The target is a bacterial glyoxalase/bleomycin resistance protein/dioxygenase.

Target sequence: MKPTFPAAVPEIPVRDIQAAAAYYQNHFGFTLDWLATDLGLAGISKGQCRLFLADADFRQHYGTAGPVLTWLNLDSNDEVDALYRSWRASEARLLCAPESKPWGLHEFTAADPDGNLFRVFHDFGTAGRAEAG

Starting binder sequence: PTRAERLLFEIARVVVLRAEQREGPNPDPAKVVGTFVRVLNRNEEQLAGIADRVAAIKARLESLSPADALEEIRELARQR

Computed backbone of the complex, before any changes:
């Protein structure tokens, strides 16, 4: 049996590793797994989602560094709404409230201080017949 | 491996990665060892579940030549 791809670990560009790690912990509910400000890098996780935070010094040898958009696929519309409420309560920057789009996604968008985005969604257009259970 | 052990191995990997990124394939061993120990010390809370192992690693690295200590760190970096 050939292995599948492992879960990816996105690298999120930030200006200040320590400030960004604190933001992701306090506002997005991530766990700080390790912090290496000397290296310009930190590891954070929430459930199966693992991210690196990387500053410009770390990234200078890898080319482009832009704000990134990460899609977080949740298991239901209700979970999307629940995460929105949790992030609202923790005062994360929320660009919009959850909305079911004509293309079959129930989604909202949040931002970190460096302009990186999370688009939190559930695809009810292909999974919706099973969700009523 | 436990979560704390995975963190230990990941720290070793990123320390070596960063050293090679900055200095090429033959980074200064003493600088890599110093950085690794500082990162371990900064993350003691996250590594508390293996505090005895971390202490043993730090002591062993101190007892080795810098070149041998770097190779120990690279071996940790190759776990998983």
């Amino acid at each position: 049996m050939k292995p599948t791809f492992p879960a990816a670990v996105p690298e999120i560009p930030v200006r200040d590793i320590q400030a960004a790690a604190a933001y992701y912990q306090n506002h997005f509910g991530f766990t700080l797994d390790w912090l290496a400000t000397d290296l310009g890098l930190a590891g954070i996780s929430k459930g199966q989602c693992r991210l690196f935070l990387a500053d410009a010094d770390f990234r200078q040898h890898y080319g482009t560094a832009g704000p990134v958009l990460t899609w977080l696929n949740l298991d239901s519309n209700d979970e999307v709404d629940a995460l929105y409420r949790s992030w609202r309560a923790s005062e994360a920057r929320l660009l919009c409230a959850p909305e079911s789009k004509p293309w079959g996604l129930h989604e909202f968008t949040a931002a970190d201080p460096d302009g990186n985005l999370f688009r939190v969604f559930h695809d009810f257009g292909t999974a919706g017949r099973a969700e009523a259970g | 491996p436990t979560r704390a052990e995975r963190l230990l191995f990941e720290i070793a990997r990123v320390v070596v990665l960063r050293a090679e990124q900055r200095e090429g394939p033959n980074p200064d061993p003493a600088k890599v060892v110093g950085t690794f120990v500082r990162v371990l010390n900064r993350n003691e809370e996250q590594l508390a579940g293996i505090a005895d192992r971390v202490a043993a690693i730090k002591a062993r690295l101190e007892s080795l030549s810098p070149a041998d200590a770097l190779e120990e760190i690279r071996e940790l970096a190759r776990q998983r």

All structures and binding effects described here are computed predictions, not measurements.

## Mutant 1

How does p.Val14Ser + p.Gln21Phe, both in the binder's first helix, compare with the starting design?

Result: Predicted affinity falls. The pair trades a small hydrophobic side chain for a polar one, and an amide for an aromatic ring. Neither design can be placed reliably on the target, so contacts cannot explain the loss. The starting design remains the template, the best design so far and the basis of the next mutant.

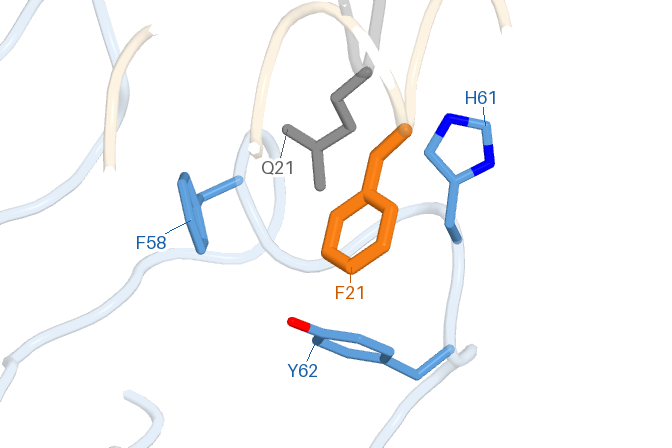
The binder's p.Gln21Phe change, with the old side chain gray, the new one orange, and target Phe58, His61 and Tyr62 blue. The close-ups each come from a single predicted structure, whose polar contacts are dashed; only those that persist from model to model count as bonds in the text.

## Mutant 2

What follows from p.Leu7Phe + p.Val39Asp, which puts a ring in the binder's first helix and a negative charge in its second?

Result: The pair is predicted to be harmful and is dropped. The binder's position is uncertain both before and after, and the effects of the two changes cannot be separated.

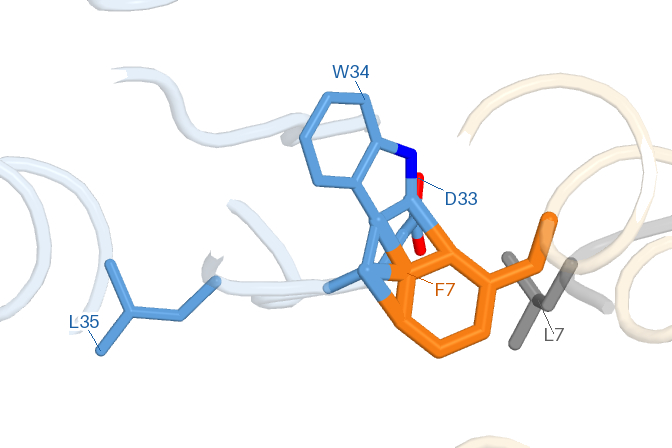
The p.Leu7Phe change with target Asp33, Trp34 and Leu35.

## Mutant 3

What does reversing a charge in the binder's first helix, p.Glu10Lys, do?

Result: It brings a predicted loss, and the template keeps Glu10. This hints that the position suits an acid better than a base, though neither design gives a dependable model of the complex to show why.

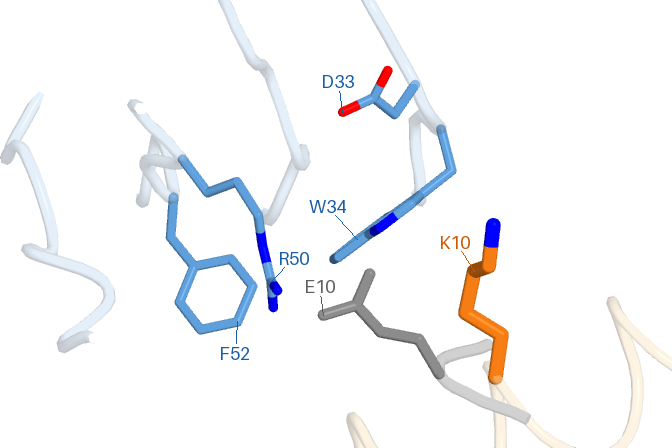
The p.Glu10Lys change with target Asp33, Trp34, Arg50 and Phe52.

## Mutant 4

How does the binder fare with p.Glu10Val + p.Asn43Ile, which replaces polar residues in its first and second helices with branched hydrophobic ones?

Result: Predicted affinity falls, and neither change is kept. With no trustworthy binding arrangement for either design, the loss cannot be traced to a contact.

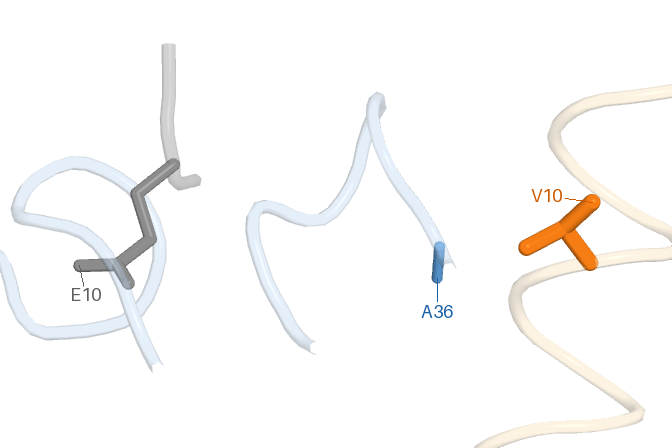
The p.Glu10Val change with target Ala36, the old binder superimposed on the new pose.

## Mutant 5

What is the effect of p.Leu7Asn + p.Thr35Ile, making a first-helix position polar and a second-helix position hydrophobic?

Result: There is a large predicted gain, and this mutant becomes the template. The binder now has a well-defined place on the target. Its Asn7 hydrogen-bonds to the backbone of target Asp33 and rests against Asp33 and Trp34, while its Ile35 only grazes target Leu39. An amide can pair with the exposed backbone of a strand as a leucine side chain cannot, which may help fix the binder in place. Neither change is tested alone, however, so the credit belongs to the pair.

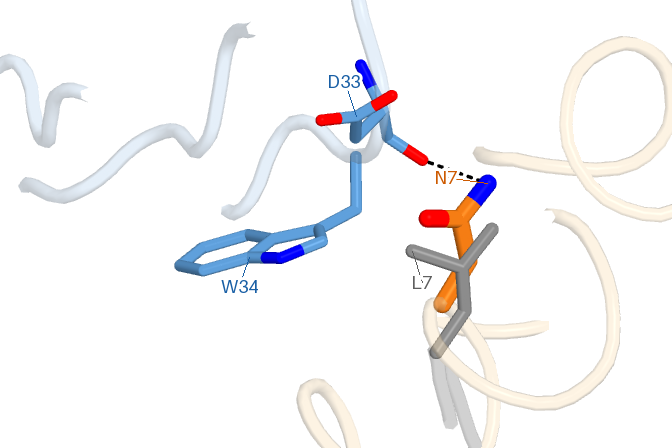
The p.Leu7Asn change with target Asp33 and Trp34.

## Mutant 6

What happens when p.Ile11Trp + p.Arg38Tyr adds aromatic side chains to the binder's first and second helices?

Result: Predicted affinity falls sharply, and the template stands. In the template, binder Ile11 lies against target Trp34, and binder Arg38 forms a salt bridge with target Asp38. The mutant no longer has a reliable placement. Tryptophan may be too bulky beside the target's own ring, and tyrosine lacks the charge for the salt bridge; either or both could be responsible.

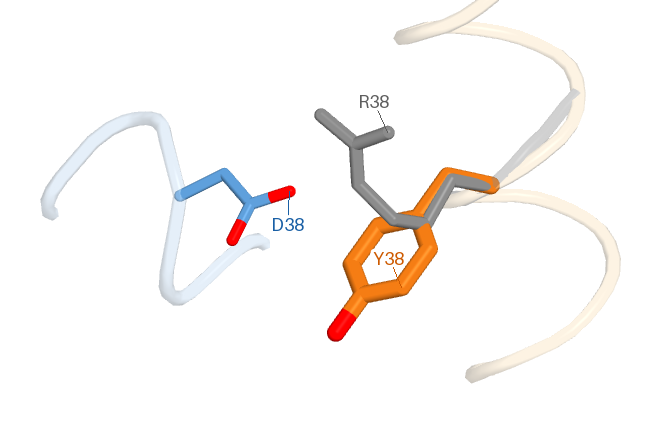
The p.Arg38Tyr change with target Asp38, the mutant superimposed on the earlier design's pose.

## Mutant 7

How does p.Gln46Trp, in the binder's second helix, affect the design?

Result: It is predicted to be very harmful, so Gln46 stays. Both side chains touch Leu32 and Asp33 on the target's strand, and the contacts therefore do not explain the loss. A large, rigid ring may simply fit there less well than a flexible polar amide.

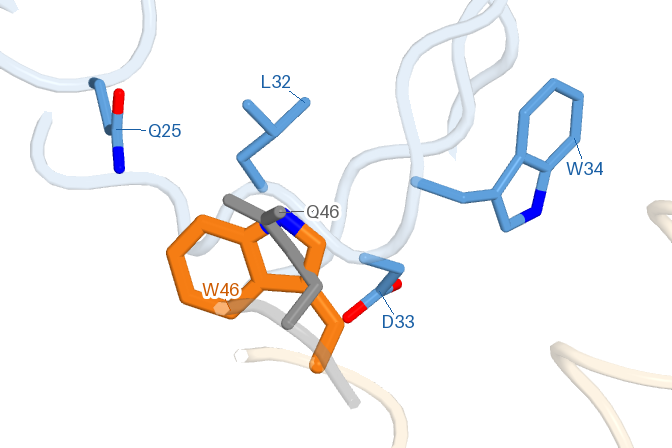
The p.Gln46Trp change with target Gln25, Leu32, Asp33 and Trp34.

## Mutant 8

What comes of p.Gln21Met, near the end of the binder's first helix?

Result: Predicted affinity is about the same, and the template is unchanged. Binder Gln21 touches and hydrogen-bonds to target Tyr62. Methionine gives up that bond but lies against target Phe58, His61 and Tyr62, while binder Gln46 loses contact with target Leu32. Broader packing among these rings may roughly offset what is lost.

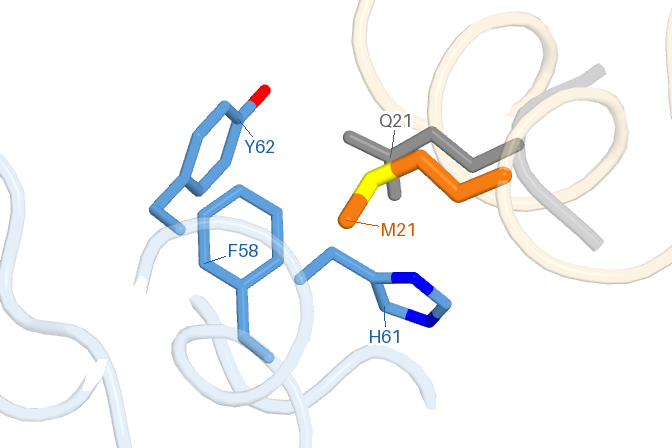
The p.Gln21Met change with target Phe58, His61 and Tyr62.

## Mutant 9

What does p.Asn43Leu do, exchanging an amide in the binder's second helix for a hydrocarbon of similar size?

Result: It causes a large predicted loss and is discarded. Binder Asn43 sits against target Trp34 and hydrogen-bonds to the backbone of target Leu35. The leucine side chain cannot make that bond, and the binder's placement becomes uncertain. The bond to the strand thus appears to be an anchor that hydrophobic bulk cannot replace.

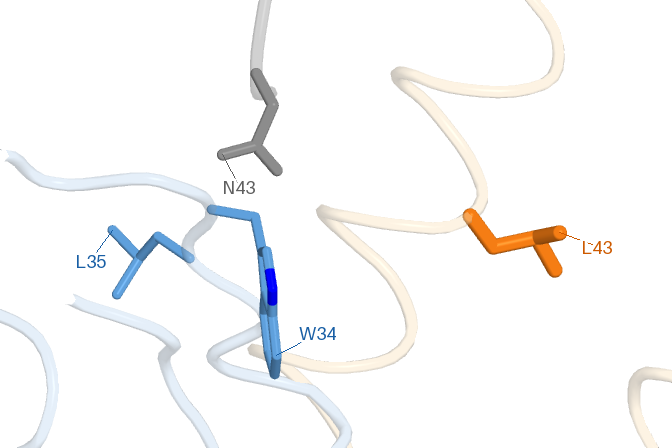
The p.Asn43Leu change with target Trp34 and Leu35, the mutant superimposed on the earlier design's pose.

## Mutant 10

How does p.Glu10Gln + p.Leu17Ile, both in the binder's first helix, compare with the template?

Result: Predicted affinity falls, and the pair is not kept. Like Glu10, binder Gln10 touches and hydrogen-bonds to target Trp34, but the salt bridge with target Arg50 is gone. Binder Leu17 only brushes target Tyr62, and Ile17 makes no lasting contact. The missing charge is a plausible cause, although this mutant does not isolate it.

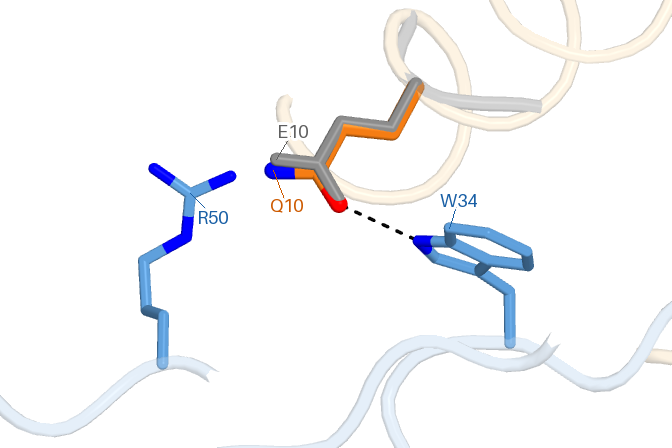
The p.Glu10Gln change with target Trp34 and Arg50.

## Mutant 11

What is the effect of a shorter polar side chain in the binder's first helix, p.Gln21Thr?

Result: It is predicted to be harmless but no improvement, so the template keeps Gln21. Threonine contacts target His61 in place of Tyr62. Binder Arg22 moves its hydrogen bond from the backbone of target Asp38 to that of Asp57, and binder Gln46 loses target Leu32. These contacts seem able to rearrange at little net cost.

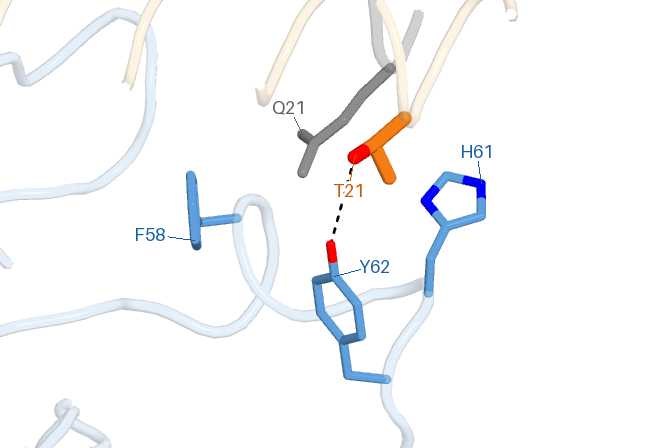
The p.Gln21Thr change with target Phe58, His61 and Tyr62.

## Mutant 12

What happens when p.Arg18Val + p.Gln21Ser shortens two side chains in the binder's first helix?

Result: Predicted affinity hardly moves, and the template stays. Binder Val18 still touches target Leu39 and Phe58, but lacks arginine's salt bridge with target Asp57 and its hydrogen bond to the Leu39 backbone. Binder Ser21 loses the bond to target Tyr62 and only skims that residue and His61. Binder Arg22 and Gln46 also let go of the target's Asp38 backbone and Leu32, respectively. That so much can go suggests these contacts add little overall, perhaps because water competes for the polar ones.

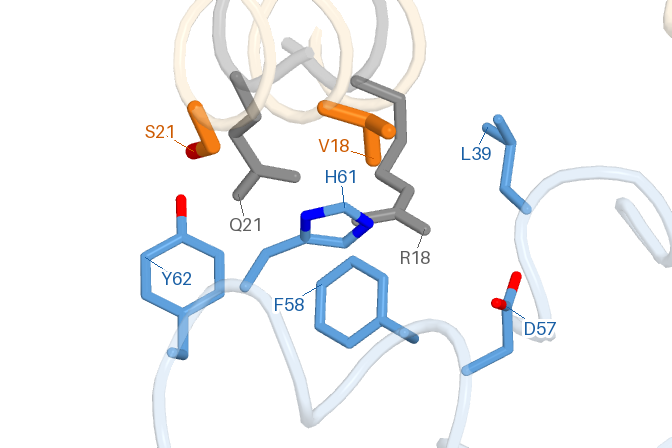
The p.Arg18Val + p.Gln21Ser changes with target Leu39, Asp57, Phe58, His61 and Tyr62.

## Mutant 13

How does the design respond to p.Arg42Gln, which removes a positive charge from the binder's second helix?

Result: Predicted affinity rises, making this the new template. Binder Arg42 has no persistent partner on the target. Gln42 settles against target Leu35 and Thr37 and hydrogen-bonds to both the backbone and the side chain of Thr37. The shorter side chain seems to put its polar end at a suitable distance for these groups.

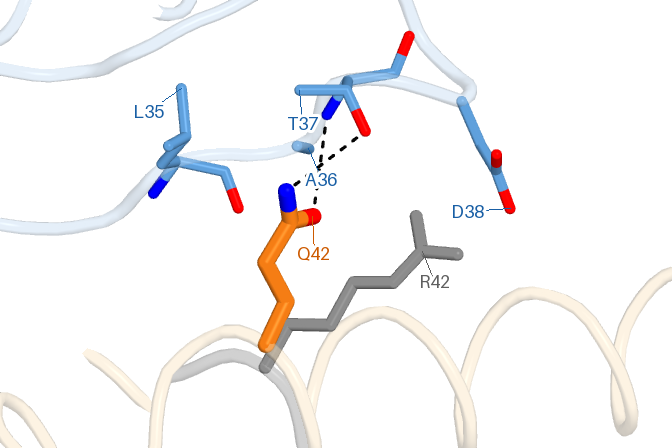
The p.Arg42Gln change with target Leu35, Ala36, Thr37 and Asp38.

## Mutant 14

What does p.Glu10Ile, in the binder's first helix, do to this template?

Result: The change is predicted to be harmful, and Glu10 is retained. Isoleucine still lies against target Trp34, but it can neither hydrogen-bond to that residue nor pair with target Arg50. Packing alone is apparently insufficient. A need for an acid here also fits the predicted losses of the mutants carrying lysine, valine or glutamine at this position.

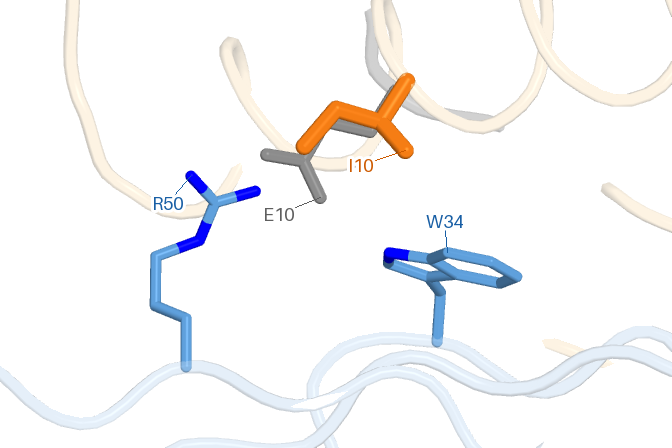
The p.Glu10Ile change with target Trp34 and Arg50.

## Mutant 15

What follows from p.Arg3His, at the start of the binder's first helix?

Result: Predicted affinity holds roughly level, and the template keeps Arg3. A salt bridge with target Asp33 becomes a hydrogen bond, and binder Glu10 gains contact with target Phe52. A full positive charge does not seem essential here.

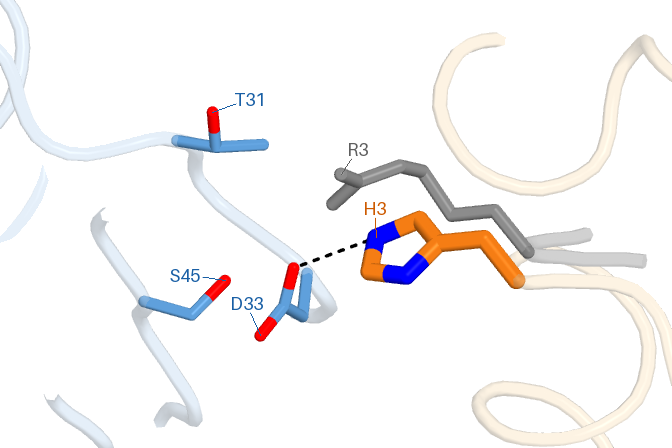
The p.Arg3His change with target Thr31, Asp33 and Ser45.

## Mutant 16

How does the binder fare with p.Arg18Ala + p.Gln42Glu, which trims a first-helix side chain and adds an acid to the second helix?

Result: The pair is predicted to be helpful, and both changes enter the template. Binder Glu42 keeps glutamine's contacts with target Leu35 and Thr37, including the hydrogen bonds. Binder Ala18 still touches target Leu39, but gives up the bond to its backbone, the contact with Phe58 and the salt bridge with Asp57. Binder Val14, Gln21 and Arg22 also lose contacts with target Leu39, His61 and the Asp38 backbone, respectively.

The contacts do not account for the gain. Alanine favors helices and glutamate is a strong hydrogen-bond acceptor, so either might contribute, but neither is tested alone.

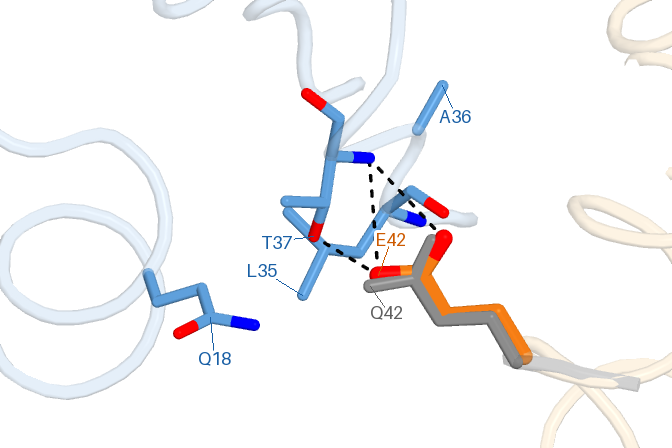
The p.Gln42Glu change with target Gln18, Leu35, Ala36 and Thr37.

## Mutant 17

What is the effect of p.Gln21Ile, a branched hydrophobic residue near the end of the binder's first helix?

Result: The outcome is a predicted loss, so Gln21 stays. In this template, binder Gln21 only brushes target Phe58 and Tyr62. Isoleucine rests against target His61 and Tyr62, and binder Arg22 also reaches His61. These added contacts leave the loss unexplained. Neither hydrophobicity nor branching is an obvious cause, since methionine and threonine are tolerated, albeit in an earlier template.

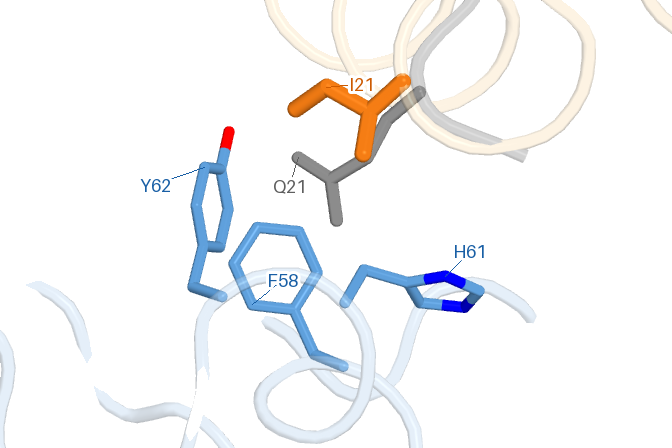
The p.Gln21Ile change with target Phe58, His61 and Tyr62.

## Mutant 18

What happens when p.Ile35Leu moves the branch point of a side chain in the binder's second helix?

Result: Predicted affinity is essentially unchanged, and the template keeps Ile35. Leucine sits more fully against target Asp38 and Leu39, which isoleucine scarcely reaches, but the closer contact brings no evident benefit.

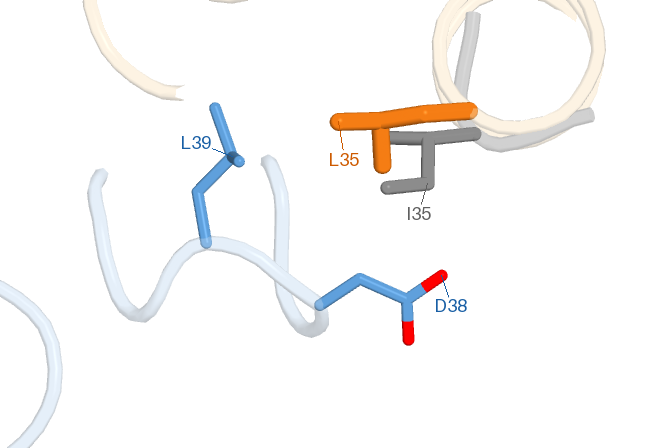
The p.Ile35Leu change with target Asp38 and Leu39.

## The best design

The best design overall is mutant 16, with a large predicted gain over the start and a confidently modelled interface. Relative to the starting binder it carries p.Leu7Asn + p.Arg18Ala + p.Thr35Ile + p.Arg42Glu, with position 42 passing through glutamine on the way.

Final binder sequence: PTRAERNLFEIARVVVLAAEQREGPNPDPAKVVGIFVRVLNENEEQLAGIADRVAAIKARLESLSPADALEEIRELARQR

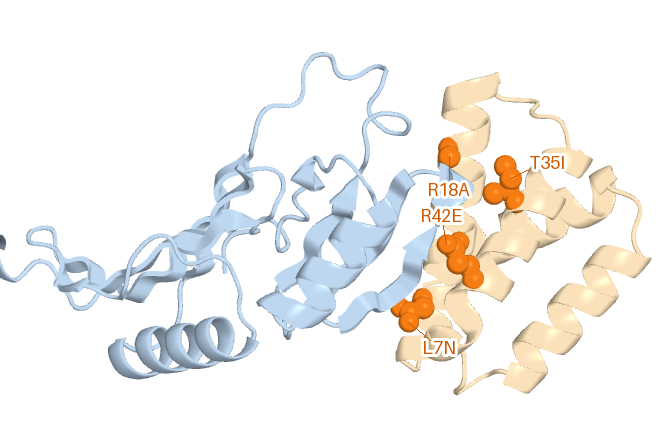
The whole final complex, with the target pale blue, the binder pale orange and the side chains that differ from the start as orange spheres.

## What this target wants from a binder

The predictions favor a binder that lays two helices along the target's stretch from Asp33 to Leu39, surrounding Trp34 and offering polar side chains to the exposed backbone. Asparagine suits binder positions 7 and 43, where it bonds to the backbone of target Asp33 and Leu35, respectively. Binder position 10 favors glutamate, which engages target Trp34, Arg50 and Phe52, and position 42 favors glutamate or glutamine for bonding to target Thr37.

Modest hydrophobic side chains fill out the modelled interface: binder Ile11 against target Trp34, Val14 against target Trp34 and Leu41, Ala18 against target Leu39, and Val39 against target Ala36. Binder Arg38 pairs with target Asp38. None of these is changed alone, so their individual importance is less certain.

The predictions argue against removing the acid at binder position 10, replacing the amide at 43 with a hydrophobic group, putting tryptophan at 46, where glutamine meets target Asp33, or adding aromatic rings at 11 and 38 together. The single changes at binder positions 3, 21 and 35 bring no predicted gain, even when they add contact, and isoleucine at 21 is disfavored.